Changing a nanobody against a bacterial carboxymuconolactone decarboxylase-like protein

The target is a bacterial carboxymuconolactone decarboxylase-like domain-containing protein: MQPGAPAGDTPPPQPPWLSVIEHRDPQFADSYLAMRERILKDGAIPAKYKLLIGMVTDAIAAHPDGVRTLADNARAAGATEPEVTEAVEVGYLYGGTAALVMGANAFGG

The starting nanobody, numbered sequentially along its chain: EVQLVESGGGVVQPGGSLRLSCVASRILSDSSLMAWYRQTPGNQRDWLATIINDDRKRYADSVKGRFTVSRDNAKNTVYLQMNSLRPEDTALYYCRDLFGDYWGQGTLVTVSS

The two are predicted to dock like this:
Amino acid sequence: MQPGAPAGDTPPPQPPWLSVIEHRDPQFADSYLAMRERILKDGAIPAKYKLLIGMVTDAIAAHPDGVRTLADNARAAGATEPEVTEAVEVGYLYGGTAALVMGANAFGG
Amino acid sequence: EVQLVESGGGVVQPGGSLRLSCVASRILSDSSLMAWYRQTPGNQRDWLATIINDDRKRYADSVKGRFTVSRDNAKNTVYLQMNSLRPEDTALYYCRDLFGDYWGQGTLVTVSS
């Protein structure tokens, strides 16, 4: 970061909810992280599409930051703009207009 | 706790090379989807490279052929080898776990004559 760069947006080393859980039950947190990796790794479904599945789940759950983050991570994993678009449309089919509104966060920003 | 620590940044002349390291306190599998980004002041973070596994790597056009991502699973470390550096490569460099939302503090690379 250069001197005079945008201040104040240093992300935490891990999500606060995970820190809360880890404090109460560190063995559980370790198991969660191992299971997350096992689920999301490249496998029968390429990782990029698993990330898009997560994005759609967040759109239905009304979590706009998750939609944005998972869409961007899917792109970094190789998802194309048409693939992101179709995933958002699937979210609309099963989650209705509310999920479509949330899904639009995949493209803003 | 899960942390990512970048290191290896510094000042280098145009045409030079640097190798950045990203050490995870807890990488539980060699299947982790890890990526490198960089950020200049006033701009959003730009994706540079992703290592999906040892045989599958992706690069942004701006760095393809000059940067190489790799991983040493025994050391829980991901590397970014940067060759043929240019002044426009000056930035704060971050590694990221694409299954989470973790960002480290980054490591500064300055390319100047």

Every structure and binding outcome here comes from prediction, and nothing has been measured.

The first step is L98Q/F99Y/Y102G, all in the binder's CDR3. L98 rests on the target's N73 and A76, with a backbone hydrogen bond to N73. F99 sits among target R36, E37, L40 and K41, and Y102 lies along the target's P13 to P15 loop. Predicted affinity is far lower, so the starting design remains the incumbent, the best so far and the base for the next step. The variant cannot be placed reliably. Two more polar side chains and a deleted ring could each spoil the packing.

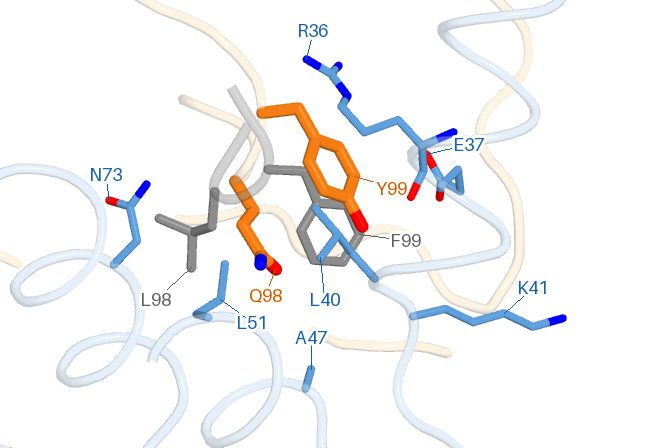
F99Y/L98Q laid onto the earlier pose near target R36, L40, K41 and N73, with old side chains gray, new ones orange and target residues blue. These views use one predicted model apiece and draw its polar contacts as dashes; a bond that most other predictions lack is treated as absent in the text.

Next comes L33A/R58N/D101Q, one change per CDR. The binder's L33 touches target A47, R58 touches target G78, and D101 grazes target P15. This design ranks better and becomes the incumbent. The pose shifts: A33 has no steady partner and N58 makes only light contact, but Q101 packs against target P15 and R36. Binder F99 now reaches target A47, and binder N53 hydrogen bonds to target D42. A longer, neutral side chain may suit position 101, though the credit cannot be divided.

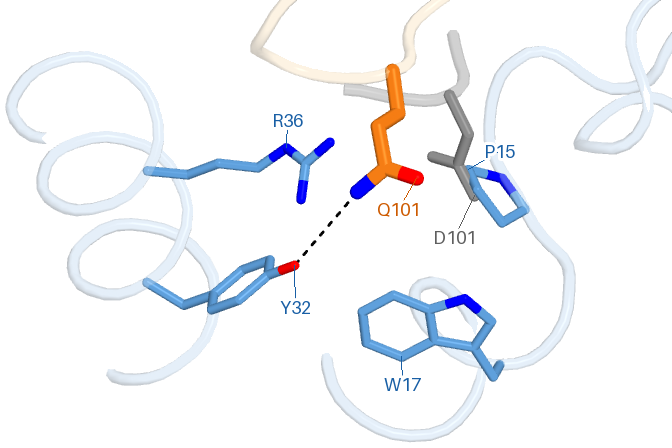
D101Q near target P15, W17, Y32 and R36, with the old binder laid onto the new pose.

R96G/L98G/G100A returns to CDR3, where R96 hydrogen bonds to target N73, L98 leans on target A76, and G100 brushes target L18 and L33. The changes are predicted to destabilize the complex severely. No dependable pose emerges, but the new glycines probably strip contact from the target's N73 helix and loosen the binder's loop.

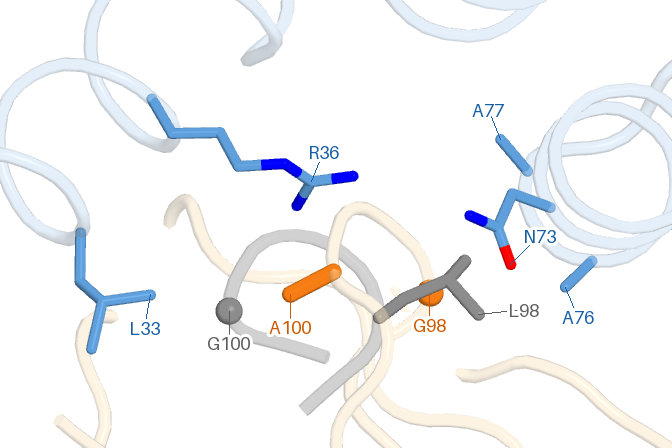
L98G/G100A with target L33, R36, N73 and A76.

In S31D/N58H/Q101Y, the outgoing S31 touches target K41, N58 skims target A76 to G78, and Q101 meets target P15 and R36. Predicted affinity is about the same, and the incumbent stays. Yet D31 forms a salt bridge with K41, H58 hydrogen bonds to the target's A77 backbone, and Y101 spreads over target P15, W17, L18 and L33 while hydrogen bonding to target Y32 and R36. Lost hydrogen bonds from binder S29 and N53 may offset these gains.

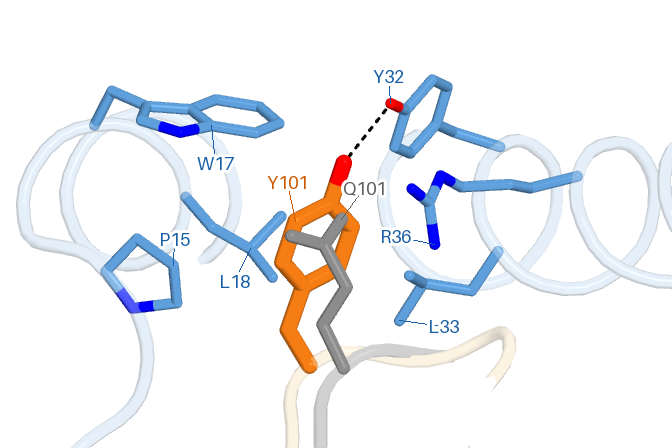
Q101Y with target P15, W17, L18, Y32, L33 and R36.

F99R changes a single residue, whose ring lies against target E37, L40, K41 and A47 and whose backbone hydrogen bonds to target R36. The variant is expected to be a much weaker binder, and its placement is uncertain. Although E37 offers an opposite charge, the site probably needs a nonpolar surface to cover L40 and A47.

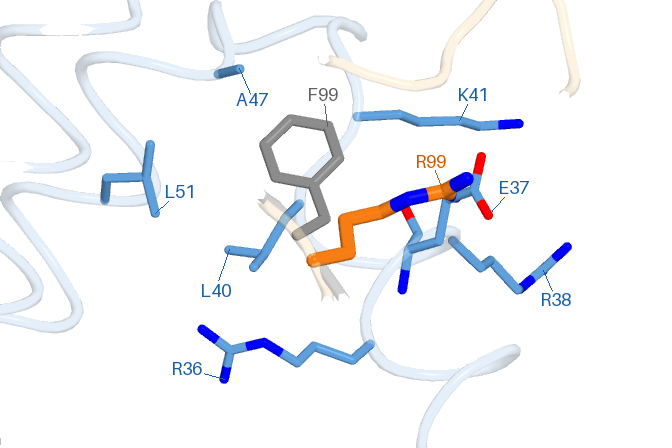
F99R laid onto the earlier pose, with target R36, E37, L40, K41 and A47.

S29K replaces a CDR1 serine that hydrogen bonds to target E37. The predicted effect is neutral, and the change is not kept. The lysine only grazes E37, while binder R26 gains a salt bridge to target D30 and binder L98 a backbone hydrogen bond to target R36. Either the serine's bond matters little or these compensate.

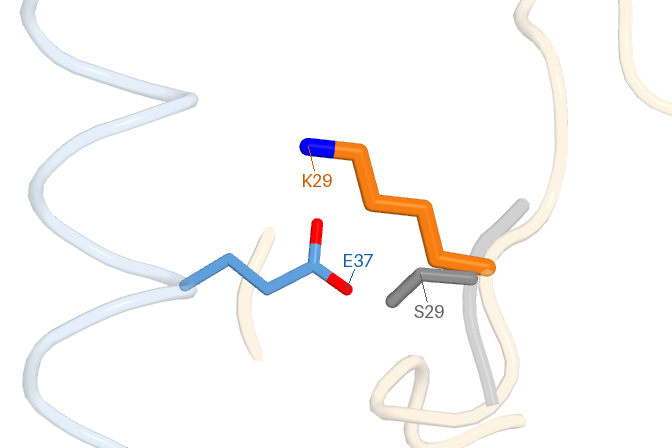
S29K beside target E37.

F99V puts a small, branched side chain in place of the ring that covers target L40, K41 and A47. It ranks far worse, with no trustworthy pose. Being hydrophobic is apparently not enough here, and valine probably lacks the reach and flat face of phenylalanine.

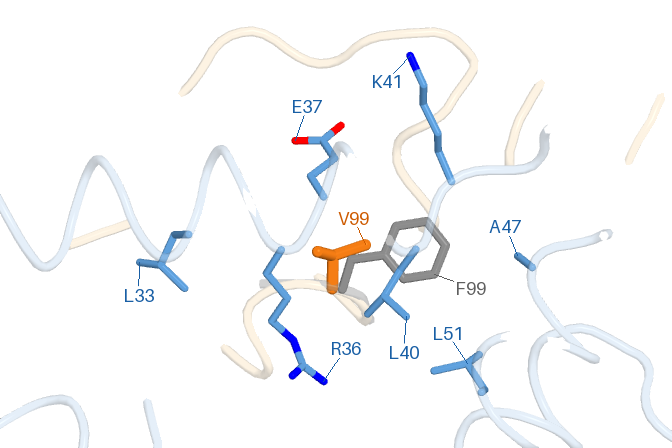
F99V laid onto the earlier pose, with target E37, L40, K41, A47 and L51.

L98N/F99M/Q101W changes that ring again, along with the leucine on target A76 and the glutamine on target P15 and R36. The predicted effect is strongly negative, and the new contacts cannot be read with confidence. A polar residue at 98, a flexible chain at 99 and extra bulk at 101 are all possible causes.

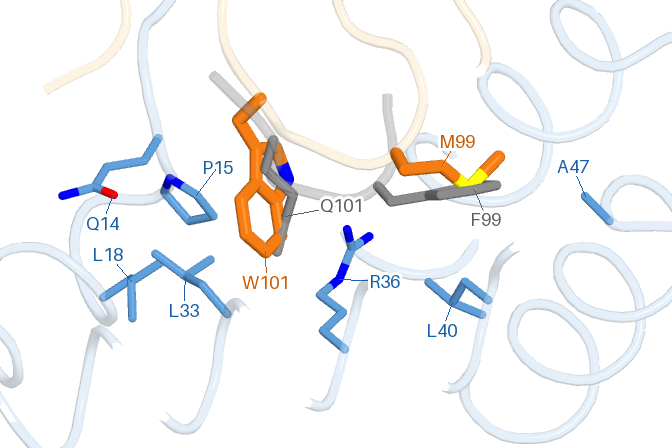
Q101W/F99M with target P15, L33, R36, L40 and A47.

N53S shortens the CDR2 residue that hydrogen bonds to target D42. Predicted affinity is higher, making this the new incumbent. The serine has no steady contact, and the only gain is binder R26 settling against target L33. The contacts do not readily explain the improvement.

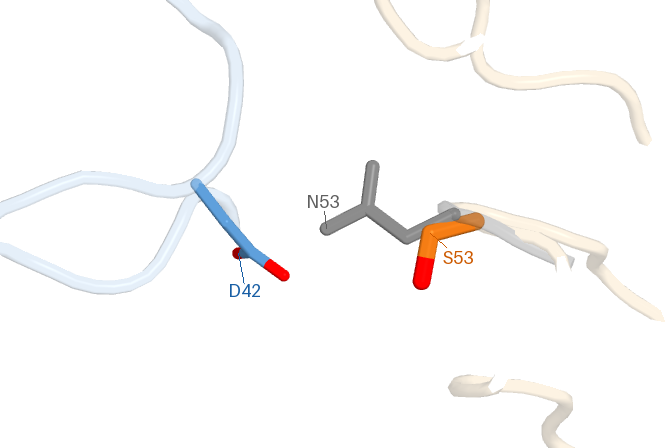
N53S beside target D42.

The next step is I52L/N58K/Q101G. I52 rests on target A77, N58 lightly touches the same stretch, and Q101 lies against target P15 and R36. The result is expected to be a far weaker binder. Without a reliable pose the cause is unclear, though a reshaped CDR2 may fit poorly around A77 just as CDR3 gives up some packing.

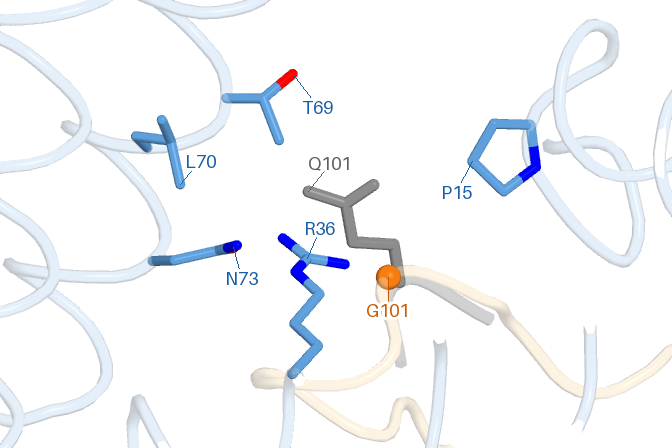
Q101G with target P15, R36, T69, L70 and N73.

R26L/G100I/Y102D surrounds the target's L33. Binder R26 packs against it, G100 grazes it, and Y102 covers it together with target L18 and Q14, hydrogen bonding to Q14. Predicted affinity is much lower, and no convincing pose is found. Aspartate is probably a poor match for this leucine-rich patch, although the other changes may contribute.

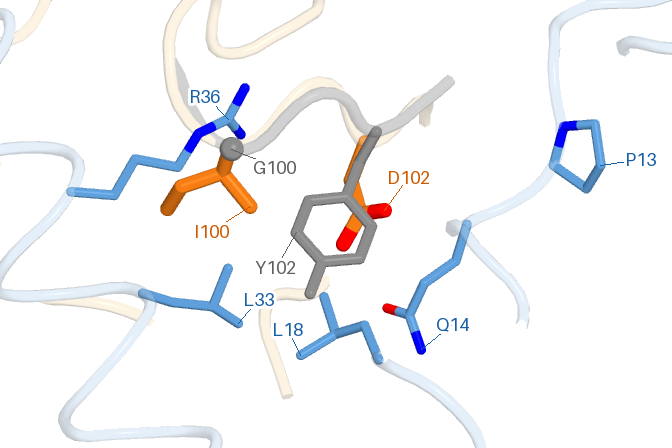
Y102D/G100I with target P13, Q14, L18, L33 and R36.

With R56K/L98I/G100L, the residues replaced are an arginine salt-bridged to target D42, a leucine on target N73 and A76, and the glycine that just reaches target L33. The combination is predicted to stabilize the complex and becomes the incumbent. K56 keeps the salt bridge, I98 packs against N73 and adds a backbone hydrogen bond to it, and L100 covers target L33 and R36. Binder S53 also picks up a hydrogen bond to D42. Filling the space beside the former glycine is a plausible benefit, but no variant isolates it.

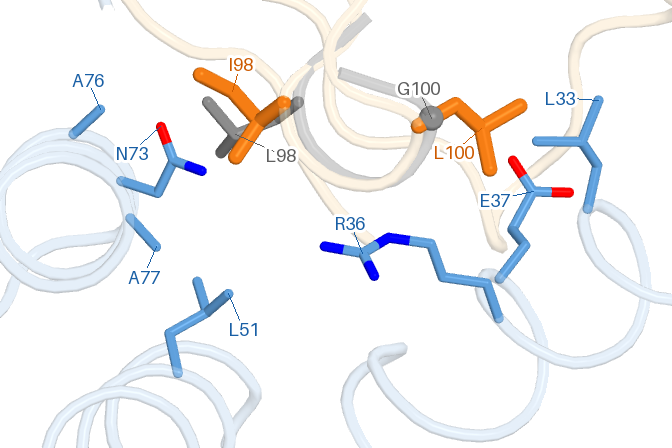
L98I/G100L with target L33, R36, N73 and A76.

S32T/K56R/Q101G alters a serine hydrogen bonded to target E37, the lysine paired with target D42, and the glutamine on target P15. It ranks worse. R56 preserves the salt bridge, but T32 and G101 keep only glancing contact, and binder S53 loses its bond to D42. These losses probably outweigh a hydrogen bond gained between binder R96 and target N73.

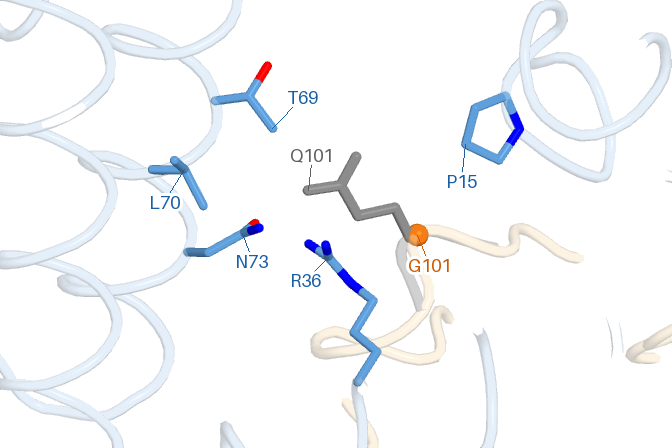
Q101G shown among target P15, R36, T69, L70 and N73.

Y102I swaps out the tyrosine that hydrogen bonds to target Q14 and covers target L18 and L33. The ranking is essentially unchanged, so the tyrosine stays. Isoleucine packs only against Q14, and binder S53 loses its bond to target D42, while binder I52, K56 and R96 gain contacts with target A77, D42 and N73, respectively. The ring seems replaceable, perhaps because the rest of the interface adjusts.

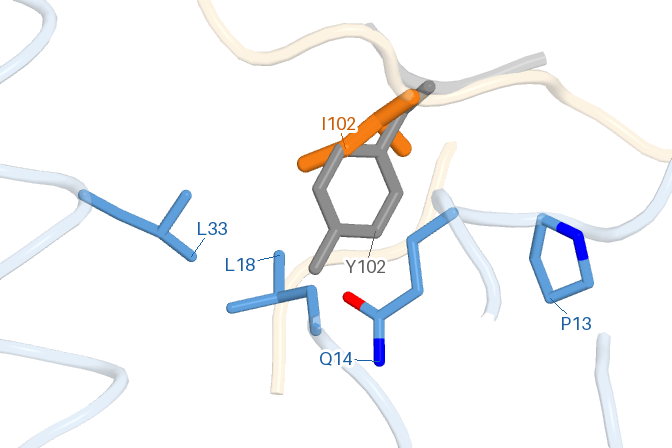
Y102I with target P13, Q14, L18 and L33.

In K57T/I98L/Q101G, K57 starts without a steady partner, I98 holds target N73, and Q101 touches target P15. The variant is expected to bind about as well as the incumbent, which is retained. L98 packs against target N73 and A76, T57 remains uninvolved, and G101 only skims target P13 and P15. Binder N58 and R96 add hydrogen bonds to the target's A77 backbone and N73. Both leucine and isoleucine appear to suit 98, and glycine at 101 is tolerated in this setting.

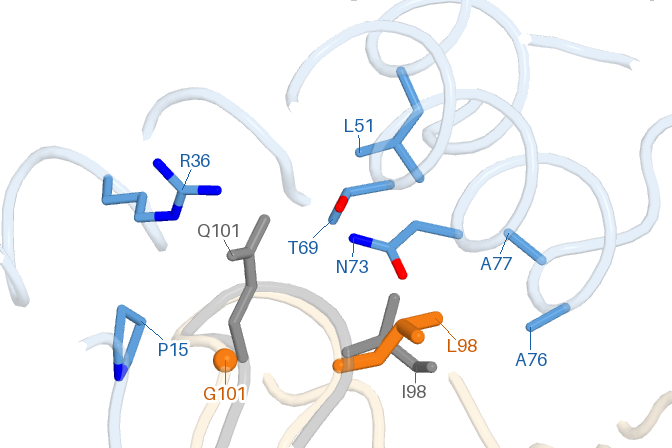
Q101G/I98L with target P15, R36, N73 and A76.

S31G/K56R/I98T involves the serine lying on target E37 and K41, the lysine bridging to target D42, and the isoleucine on target N73. The predicted effect is negative. R56 keeps the bridge, but G31 hardly reaches the target, and T98 touches N73 without the backbone hydrogen bond. Binder S32 and S53 also lose their bonds to E37 and D42. Smaller side chains at 31 and 98 may seat the loops less snugly.

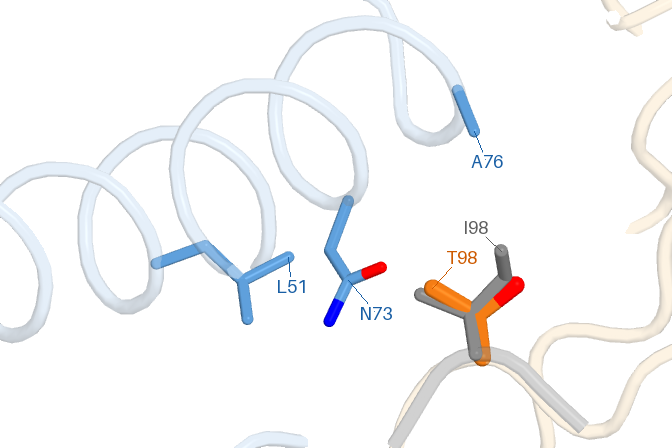
I98T with target L51, N73 and A76.

S53K/I98N/L100V replaces the serine bonded to target D42, the isoleucine against target N73, and the leucine over target L33 and R36. These changes are predicted to destabilize the complex greatly, and the pose is too uncertain to interpret. A polar residue at 98 and a shorter one at 100 may weaken the hydrophobic center of CDR3, while lysine may be too long for position 53.

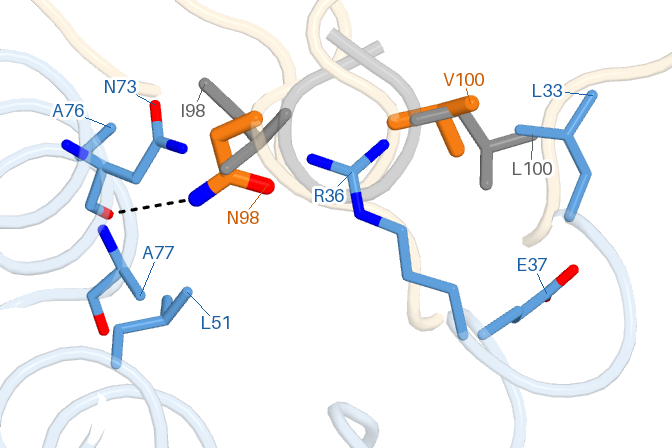
I98N/L100V with target L33, R36, L51 and N73.

The best design overall carries L33A/N53S/R56K/R58N/L98I/G100L/D101Q. It ranks far better than the start, and its interface is predicted with moderate confidence.

Its sequence: EVQLVESGGGVVQPGGSLRLSCVASRILSDSSAMAWYRQTPGNQRDWLATIISDDKKNYADSVKGRFTVSRDNAKNTVYLQMNSLRPEDTALYYCRDIFLQYWGQGTLVTVSS

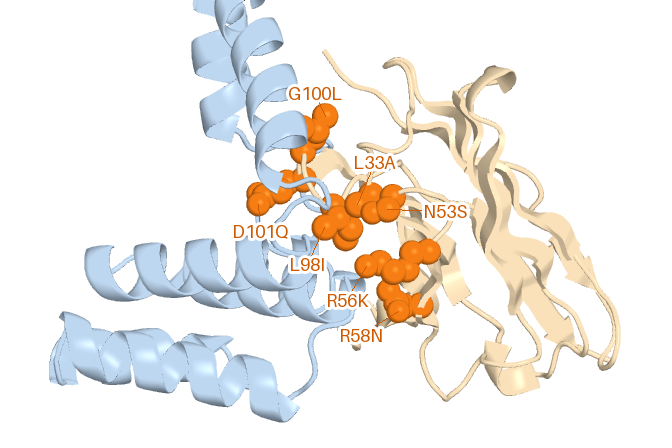
The whole final complex, with the target pale blue, the binder pale orange and side chains that differ from the start as orange spheres.

Against this target, the predictions favor a hydrophobic run in CDR3. The clearest preference is phenylalanine at 99, over target L40, K41 and A47, where arginine or valine alone sharply lowers predicted affinity. Beside it, the better designs have leucine or isoleucine at 98, against target N73, and the best has leucine at 100, over target L33 and R36, though both lessons come from combined changes. Positions 101 and 102 are more forgiving: glutamine or tyrosine fits the first, and tyrosine or isoleucine the second.

Around that center, the favored design has serines at 31 and 32 facing target E37, and a serine at 53 and a positive side chain at 56 facing target D42. Its framework adds W47 and T50 on target A76, and W103 on target P11. The predictions argue against replacing F99, putting glycine or a polar residue at 98, or assuming that extra hydrogen bonds and salt bridges will by themselves improve a design.